The binder covers a patch of a putative Nudix hydrolase from Candidatus Protochlamydia naegleriophila where strands, loops and a helix present hydrophobic side chains among several arginines. All structures and binding effects here are predicted, not measured.

Target: MSFRISVESVIYRHLQDMPGEVLLVKRASDCRVAPNVWNVPAGKVDFLERTYEAVVRETSEETGLKVKVVQLLSEDAFEIRVGDDKAYRNMFTYLTQATDNDQEVKLNKEHTQFKWVTEKEIHSEEYASLMPRLKQIILEVFKSHE

Starting binder, 90 residues: MTKEELKEELEVAIDQVDYLIMFVQSAKGMLEQLLDKLEKGEIKNEKALEAVKKGIKKADEALEVLEEIYAELHKLLKEVKKEIEEEEAS

Computed backbone of the complex, before any changes:
């Protein structure tokens, strides 16, 4: 039996006179797991770390952005059958905002591209590798902020 | 290949299968939401209803296969870890 807690950062911005946008990041082609996949900043929660702390830390490590947690968007649980046993995965998806909008995205080595995407753009084939669950969460964010 | 190298390769393979399982679970969840709307009559399309039902069944079949692979890789990883621990203790 294994148990893993992970966090996801849906970084939302709404610049004056622009449609709202969410930051997507593309996993590097030399990643051994899920190369070239579009995602949001995400990672595992460390031992004794609270999930809202983990999402701020992971966002900073992966994108260089200092963010604040706005709200919890979703808490999802998955199980994976391992013979007669189970592996459990909990995902905490947070709405986050950069603490100021003049920060530059600086990707770490795990990602090769980033894009601030609008609601219209997220339907593009370019983002087909984004998890369907995350796309649904992001679409609800766009709906509730427009 | 050393036992430590084999352990690392198994860990990567497990993480890749973990990702695939979660992706299929995610896609199935979307189909289940659409099925609910079709069954409640919020969306009326008989061809879509049949396609969504088939898609959910296929997703379940894929998950069964992926979980079998996942379990076999974990079994092997457990054996390799035990062998490494025995070598370090001797």

The binder's first helix makes most of the contacts, while its second lies against the target's Ile80 to Val82 stretch. Each mutant is compared with the parent sequence, meaning the best design so far, and only improvements are carried forward.

## Asp15Tyr/Glu67Asp

Binder Asp15 forms a salt bridge with target Arg4 and touches Val33. Binder Glu67 holds target Arg81 through packing, a salt bridge and a backbone hydrogen bond. Per the model, the pair probably lowers affinity sharply. No reliable bound structure emerges, perhaps because one charge pair is removed and the other loses reach.

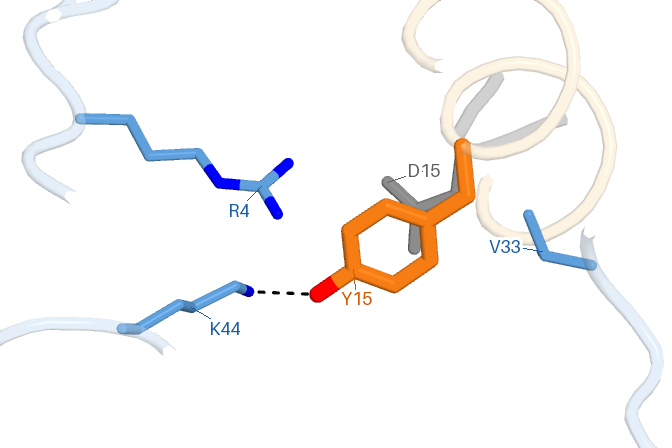
Asp15Tyr, with the old side chain gray, the new one orange, and target Arg4, Val33 and Lys44 blue. These views use one predicted model apiece and draw its polar contacts as dashes; the text follows the consensus of the predictions, so the two can differ.

## Glu9Ile/Phe23Val

Binder Glu9 pairs with target Arg32, and binder Phe23 rests on target Met131 and Pro132. I'd call this mutant a heavy loser for predicted binding. It cannot be placed with confidence. Isoleucine has no charge and valine covers less than a ring, so either could be responsible.

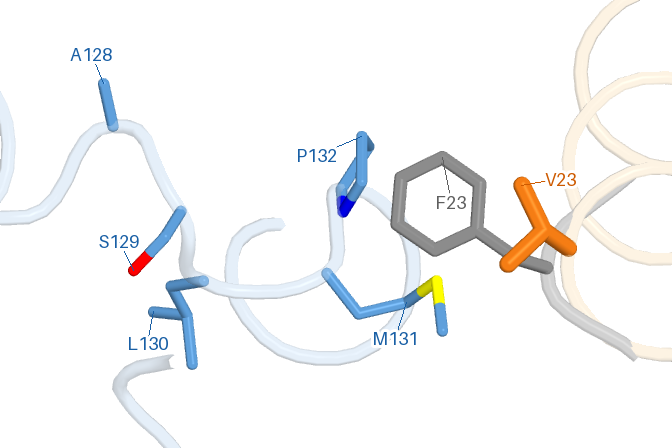
Phe23Val beside target Ala128 through Pro132.

## Val12Leu

Val12, on the binder's first helix, leans against target Arg32. The computed call for leucine here is worse, and the binding geometry becomes uncertain. The longer side chain may fit poorly, but there are no dependable contacts to confirm that.

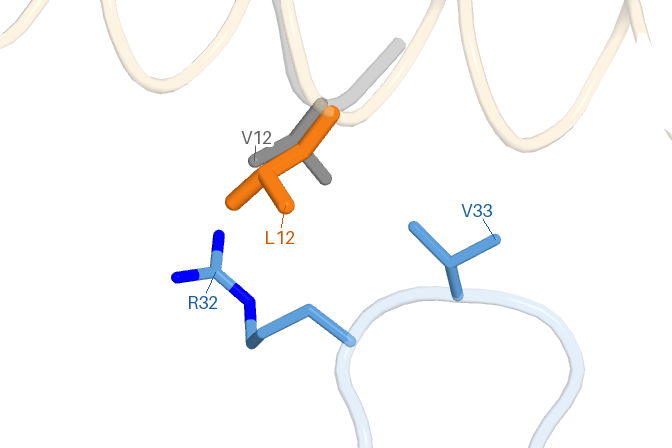
Val12Leu beside target Arg32 and Val33.

## Tyr19Arg/Glu67Gln

Binder Tyr19 sits against target Ala34, Val37 and Met131, while binder Glu67 pairs with target Arg81. The predicted effect is strongly unfavorable, with no convincing complex. Plausibly, arginine is a poor match for those nonpolar neighbors and neutral glutamine forfeits the salt bridge, though their shares cannot be separated.

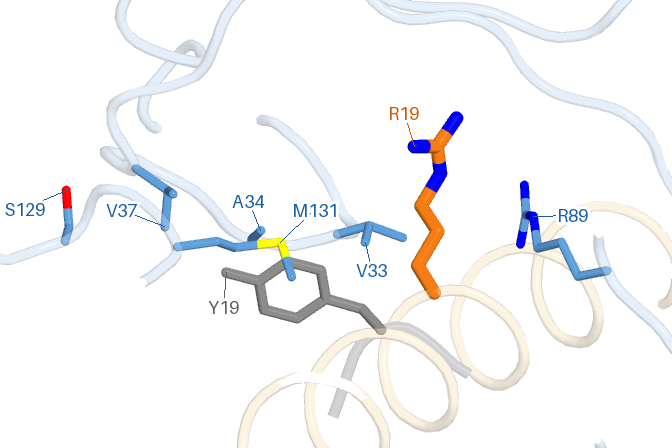
Tyr19Arg among target Ala34, Val37, Arg89 and Met131.

## Phe23Trp

This change enlarges the binder ring lying on target Met131 and Pro132. It strengthens predicted binding, and Trp23 joins the parent sequence.

Tryptophan keeps both contacts and adds a hydrogen bond to the backbone of target Ser129, while binder Ser26 gains contact with Met131. The likely advantage is that indole offers both a broad nonpolar face and an NH donor, which phenylalanine lacks.

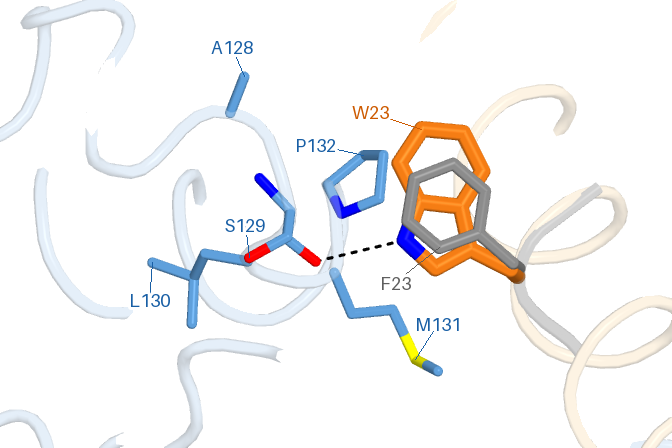
Phe23Trp beside target Ser129, Met131 and Pro132.

## Ser26Asp/Gln33Ala

Binder Ser26 hydrogen bonds to the backbone of target Arg133, and binder Gln33 to target Gln136. Per the model, these changes probably cut affinity severely, leaving no trustworthy pose. Alanine cannot make the side-chain hydrogen bond, and aspartate may be costly to desolvate so close to the target backbone.

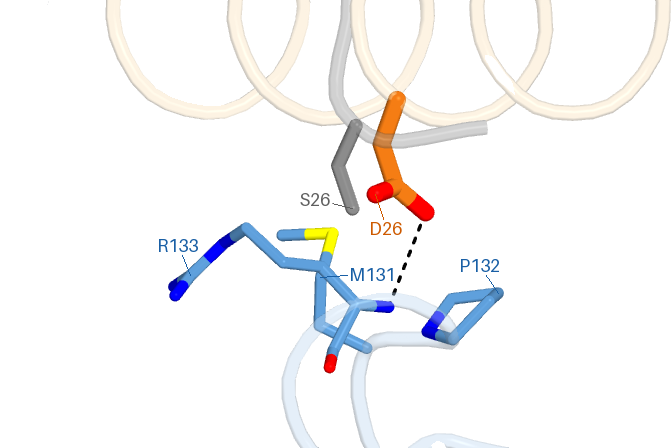
Ser26Asp beside target Met131, Pro132 and Arg133.

## Ile21Met

Binder Ile21 meets Ile80 on a target strand. Going by the prediction, I'd call methionine a big loser.

It still reaches Ile80, but binder Trp23 and Gln25 lose their hydrogen bonds to the target backbone at Ser129 and Glu79. Binder Tyr19 trades target Val37 for Val33, and new packing appears on target Leu130 and Met131. My reading is that the longer, unbranched side chain shifts how the helix sits.

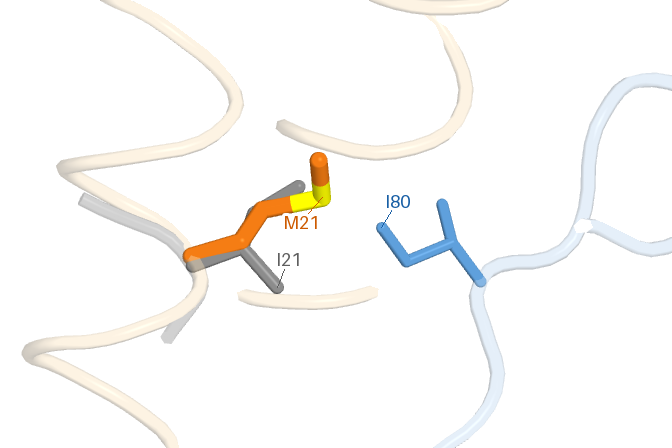
Ile21Met beside target Ile80.

## Tyr19Lys

Lysine replaces the binder ring that covers target Ala34, Val37 and Met131. The modelled call is far worse, with no well-defined complex. This single change suggests that the nonpolar patch is poorly served by a flexible, charged side chain.

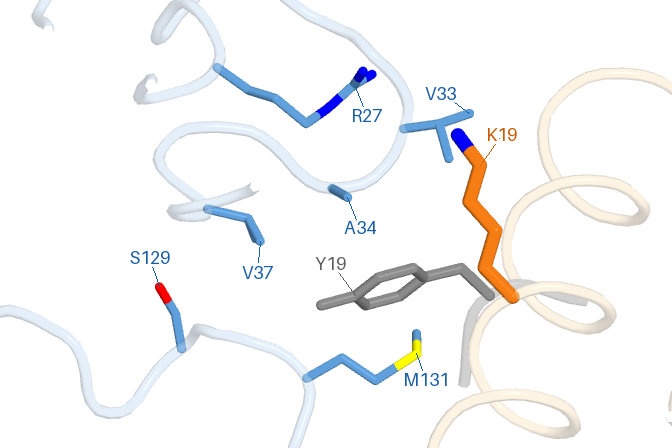
Tyr19Lys laid onto the earlier design's pose, near target Ala34, Val37 and Met131.

## Ile21Met/Glu64Asp

Binder Ile21 contacts target Ile80, whereas Glu64, on the binder's second helix, only grazes target Arg81. The expected effect on binding is very unfavorable.

Met21 keeps its contact and Asp64 has no stable partner. Binder Tyr19, Met22 and Trp23 lose their links to target Val37, Phe78 and Ser129, respectively. Since Ile21Met also did badly alone, it is probably enough to explain this.

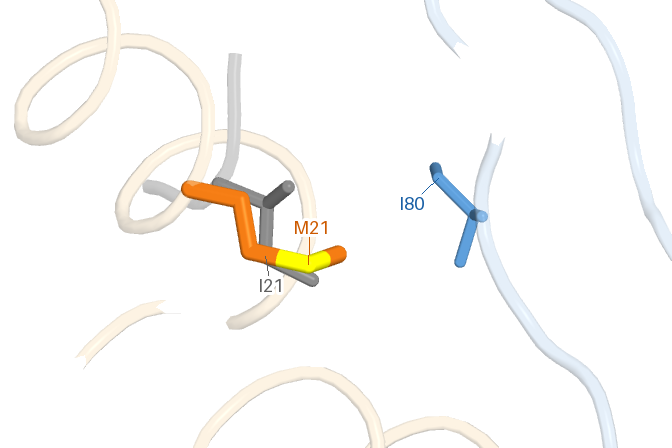
Ile21Met in the double mutant, beside target Ile80.

## Met22Gln/Gln25Met

Binder Met22 lies against target Phe78, Arg89 and Met91. Binder Gln25 also touches Phe78 and hydrogen bonds to the target's Glu79 backbone. Swapping them leaves predicted binding about unchanged, so the parent sequence stays.

Both new residues touch only Phe78, and the hydrogen bonds to target Ser129 and Gln136 disappear too. The contacts don't explain why this costs so little.

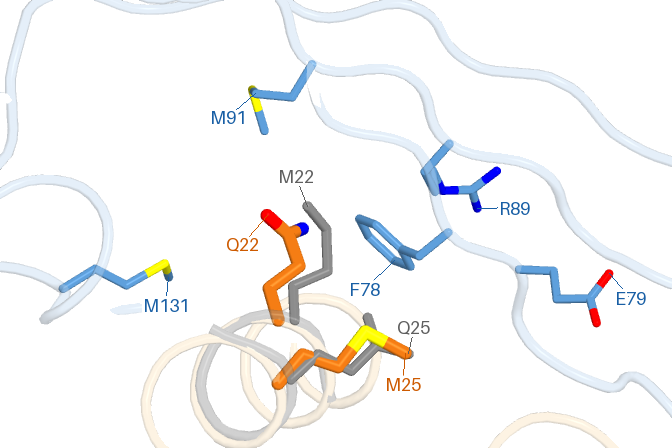
Met22Gln/Gln25Met near target Phe78, Glu79, Arg89 and Met91.

## Asp15Trp/Gln25Tyr

In the current parent sequence, Asp15 touches target Val33, and Gln25 engages target Phe78 and Glu79. Per the model, affinity probably falls a long way. No dependable pose is found, possibly because two bulky rings crowd the face of the first helix.

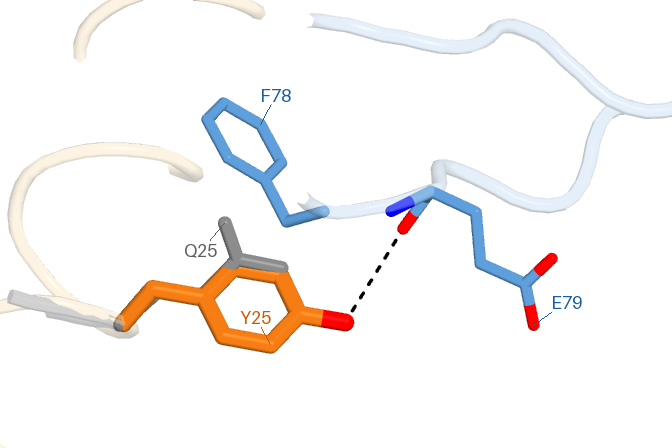
Gln25Tyr beside target Phe78 and Glu79.

## Tyr19Ile/Glu67Asp

These changes alter the binder's ring on target Ala34, Val37 and Met131 and its acid on target Arg81. I'd call the mutant a major loser in the model, which cannot settle on a complex. Isoleucine is hydrophobic but may lack tyrosine's reach, and the shorter acid could add to the damage.

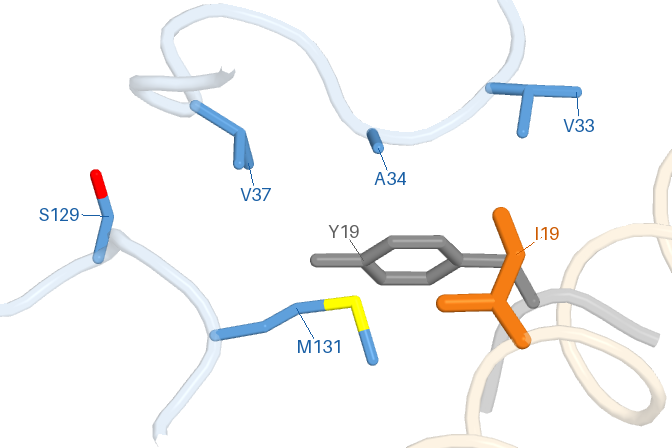
Tyr19Ile near target Ala34, Val37 and Met131.

## Lys54Asn

Lys54, on the binder's second helix, has no lasting contact with the target. The predicted call is no real difference, and the change is not kept. Asparagine finds no partner either. Binder Gln33 loses its hydrogen bond to target Gln136, hinting that this bond matters little.

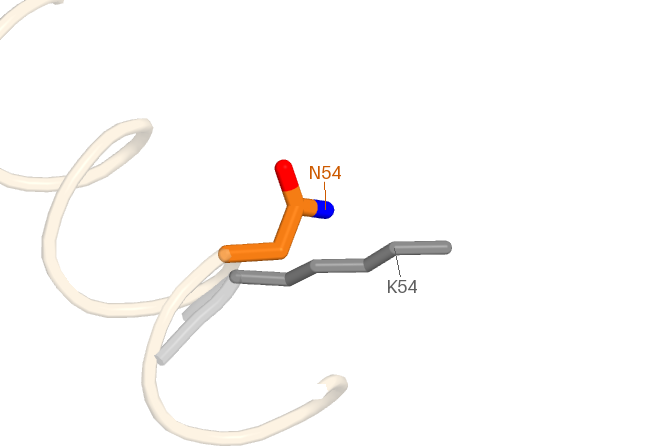
Lys54Asn, with no target residue close enough to draw.

## Met22Ile/Gln25Lys

Binder Met22 contacts target Phe78, Arg89 and Met91, and binder Gln25 contacts target Phe78 and the Glu79 backbone. The computed effect is favorable, and both changes enter the parent sequence.

Ile22 keeps methionine's partners and adds target Ile80 and Met131, while Lys25 preserves glutamine's interactions. Elsewhere, binder Ser26 gains packing against target Arg133 and binder Glu64 forms a salt bridge with target Arg81, although binder Tyr19 leaves Met131. Branched isoleucine plausibly fills this hydrophobic area better, but the credit belongs to the pair.

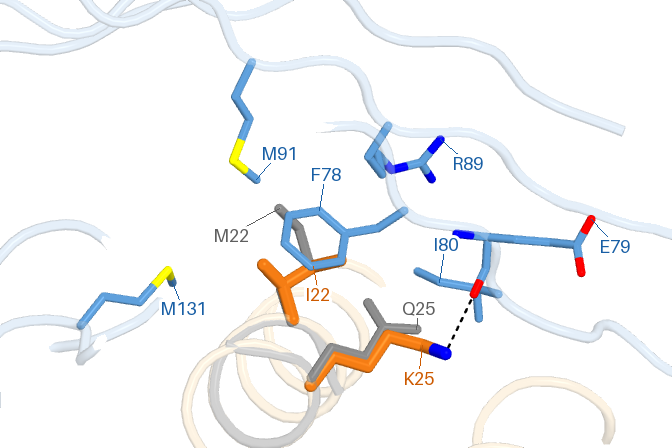
Met22Ile/Gln25Lys near target Phe78, Glu79, Ile80, Arg89, Met91 and Met131.

## Trp23Val/Glu67Tyr

Binder Trp23 engages target Ser129, Met131 and Pro132, and binder Glu67 grips target Arg81. Replacing both greatly weakens predicted binding.

Val23 only brushes Met131. Tyr67 lies against target Ile80 and Arg81 without the salt bridge or backbone hydrogen bond. Binder Tyr19 also loses target Val37, and binder Ile22 loses target Ile80 and Arg89. Weakening an anchor on each helix seems to loosen the middle as well.

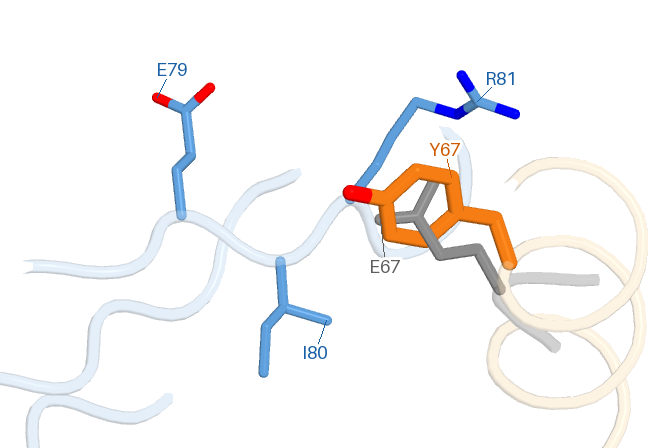
Glu67Tyr beside target Glu79, Ile80 and Arg81.

## Asp15His/Ser26Lys

Binder Asp15 now pairs with target Arg4, while binder Ser26 nestles against target Met131 and Arg133, bonding to the latter's backbone. Per the model, this mutant probably loses much of its affinity, and its placement is unresolved. Lysine may be too large for serine's spot, and histidine gives up the negative charge facing Arg4.

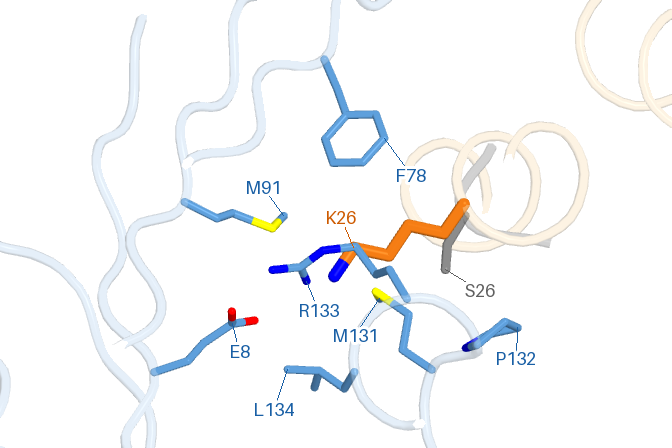
Ser26Lys laid onto the earlier design's pose, near target Phe78, Met91, Met131 and Arg133.

## Glu64Gln/Glu67Asp

Both of these binder glutamates form salt bridges with target Arg81. I'd call the pair of changes a loser for expected binding.

Gln64 makes no persistent contact, Asp67 merely rests against Arg81, and binder Ile22 loses target Ile80. Aspartate retains the charge yet loses the polar interactions, suggesting that length matters too.

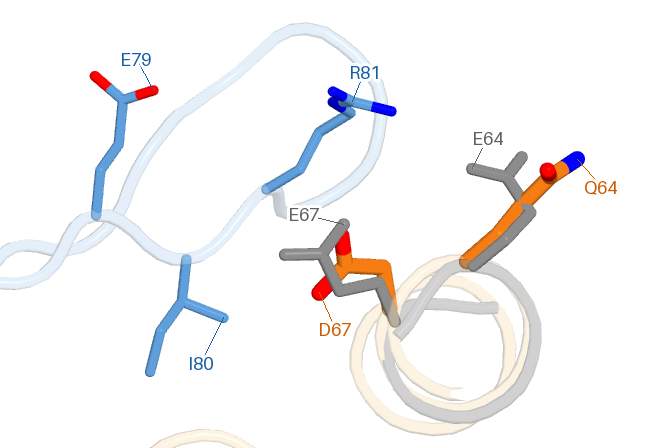
Glu64Gln/Glu67Asp beside target Glu79, Ile80 and Arg81.

## Met30Gln/Leu34Lys

Binder Met30 touches target Pro132, while binder Leu34, a turn further along, has no regular target contact. Together the changes strengthen modelled binding, and both are kept.

Gln30 lies against target Pro132, Arg133 and Gln136, and Lys34 stays unengaged. The gain comes despite binder Tyr19 losing target Val37 and binder Gln33 losing its bond to Gln136. Glutamine may suit this partly polar helix surface, though an indirect contribution from lysine cannot be excluded.

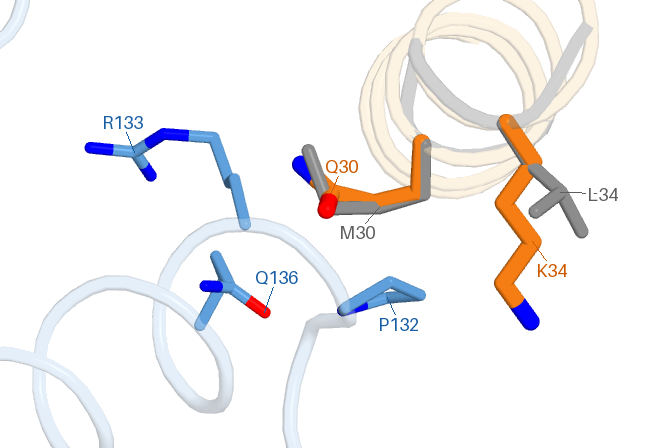
Met30Gln/Leu34Lys with target Pro132, Arg133 and Gln136.

## What this target wants

The best design carries Met22Ile/Phe23Trp/Gln25Lys/Met30Gln/Leu34Lys. It is predicted to bind far better than the start, with a confidently modelled interface.

Final binder: MTKEELKEELEVAIDQVDYLIIWVKSAKGQLEQKLDKLEKGEIKNEKALEAVKKGIKKADEALEVLEEIYAELHKLLKEVKKEIEEEEAS

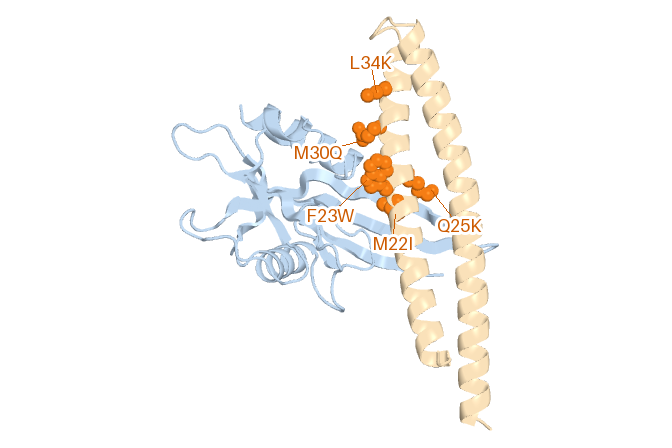
The final complex, with the target pale blue, the binder pale orange and the changed side chains as orange spheres.

The predictions favor a closely fitted hydrophobic center on the binder's first helix. That means Tyr19 against target Ala34, Ile21 against target Ile80, and Ile22 spanning the target's strands and Met131. At binder position 23, they favor tryptophan, which combines packing with a hydrogen bond to the target's Ser129 backbone.

Around that center, they favor polar binder residues: Lys25 and a small Ser26 reaching the target backbone, and Gln30 along the target helix. Acids meet the target's arginines, with binder Glu9 at Arg32, Asp15 at Arg4, Asp18 at Arg4 and Arg89, and Glu64 and Glu67 at Arg81.

The clearest changes to avoid, each predicted to hurt alone, are Val12Leu, Tyr19Lys and Ile21Met. Paired changes also argue, less directly, against rings at binder position 15, valine at 23, charged residues at 26, and shortening or neutralizing Glu67.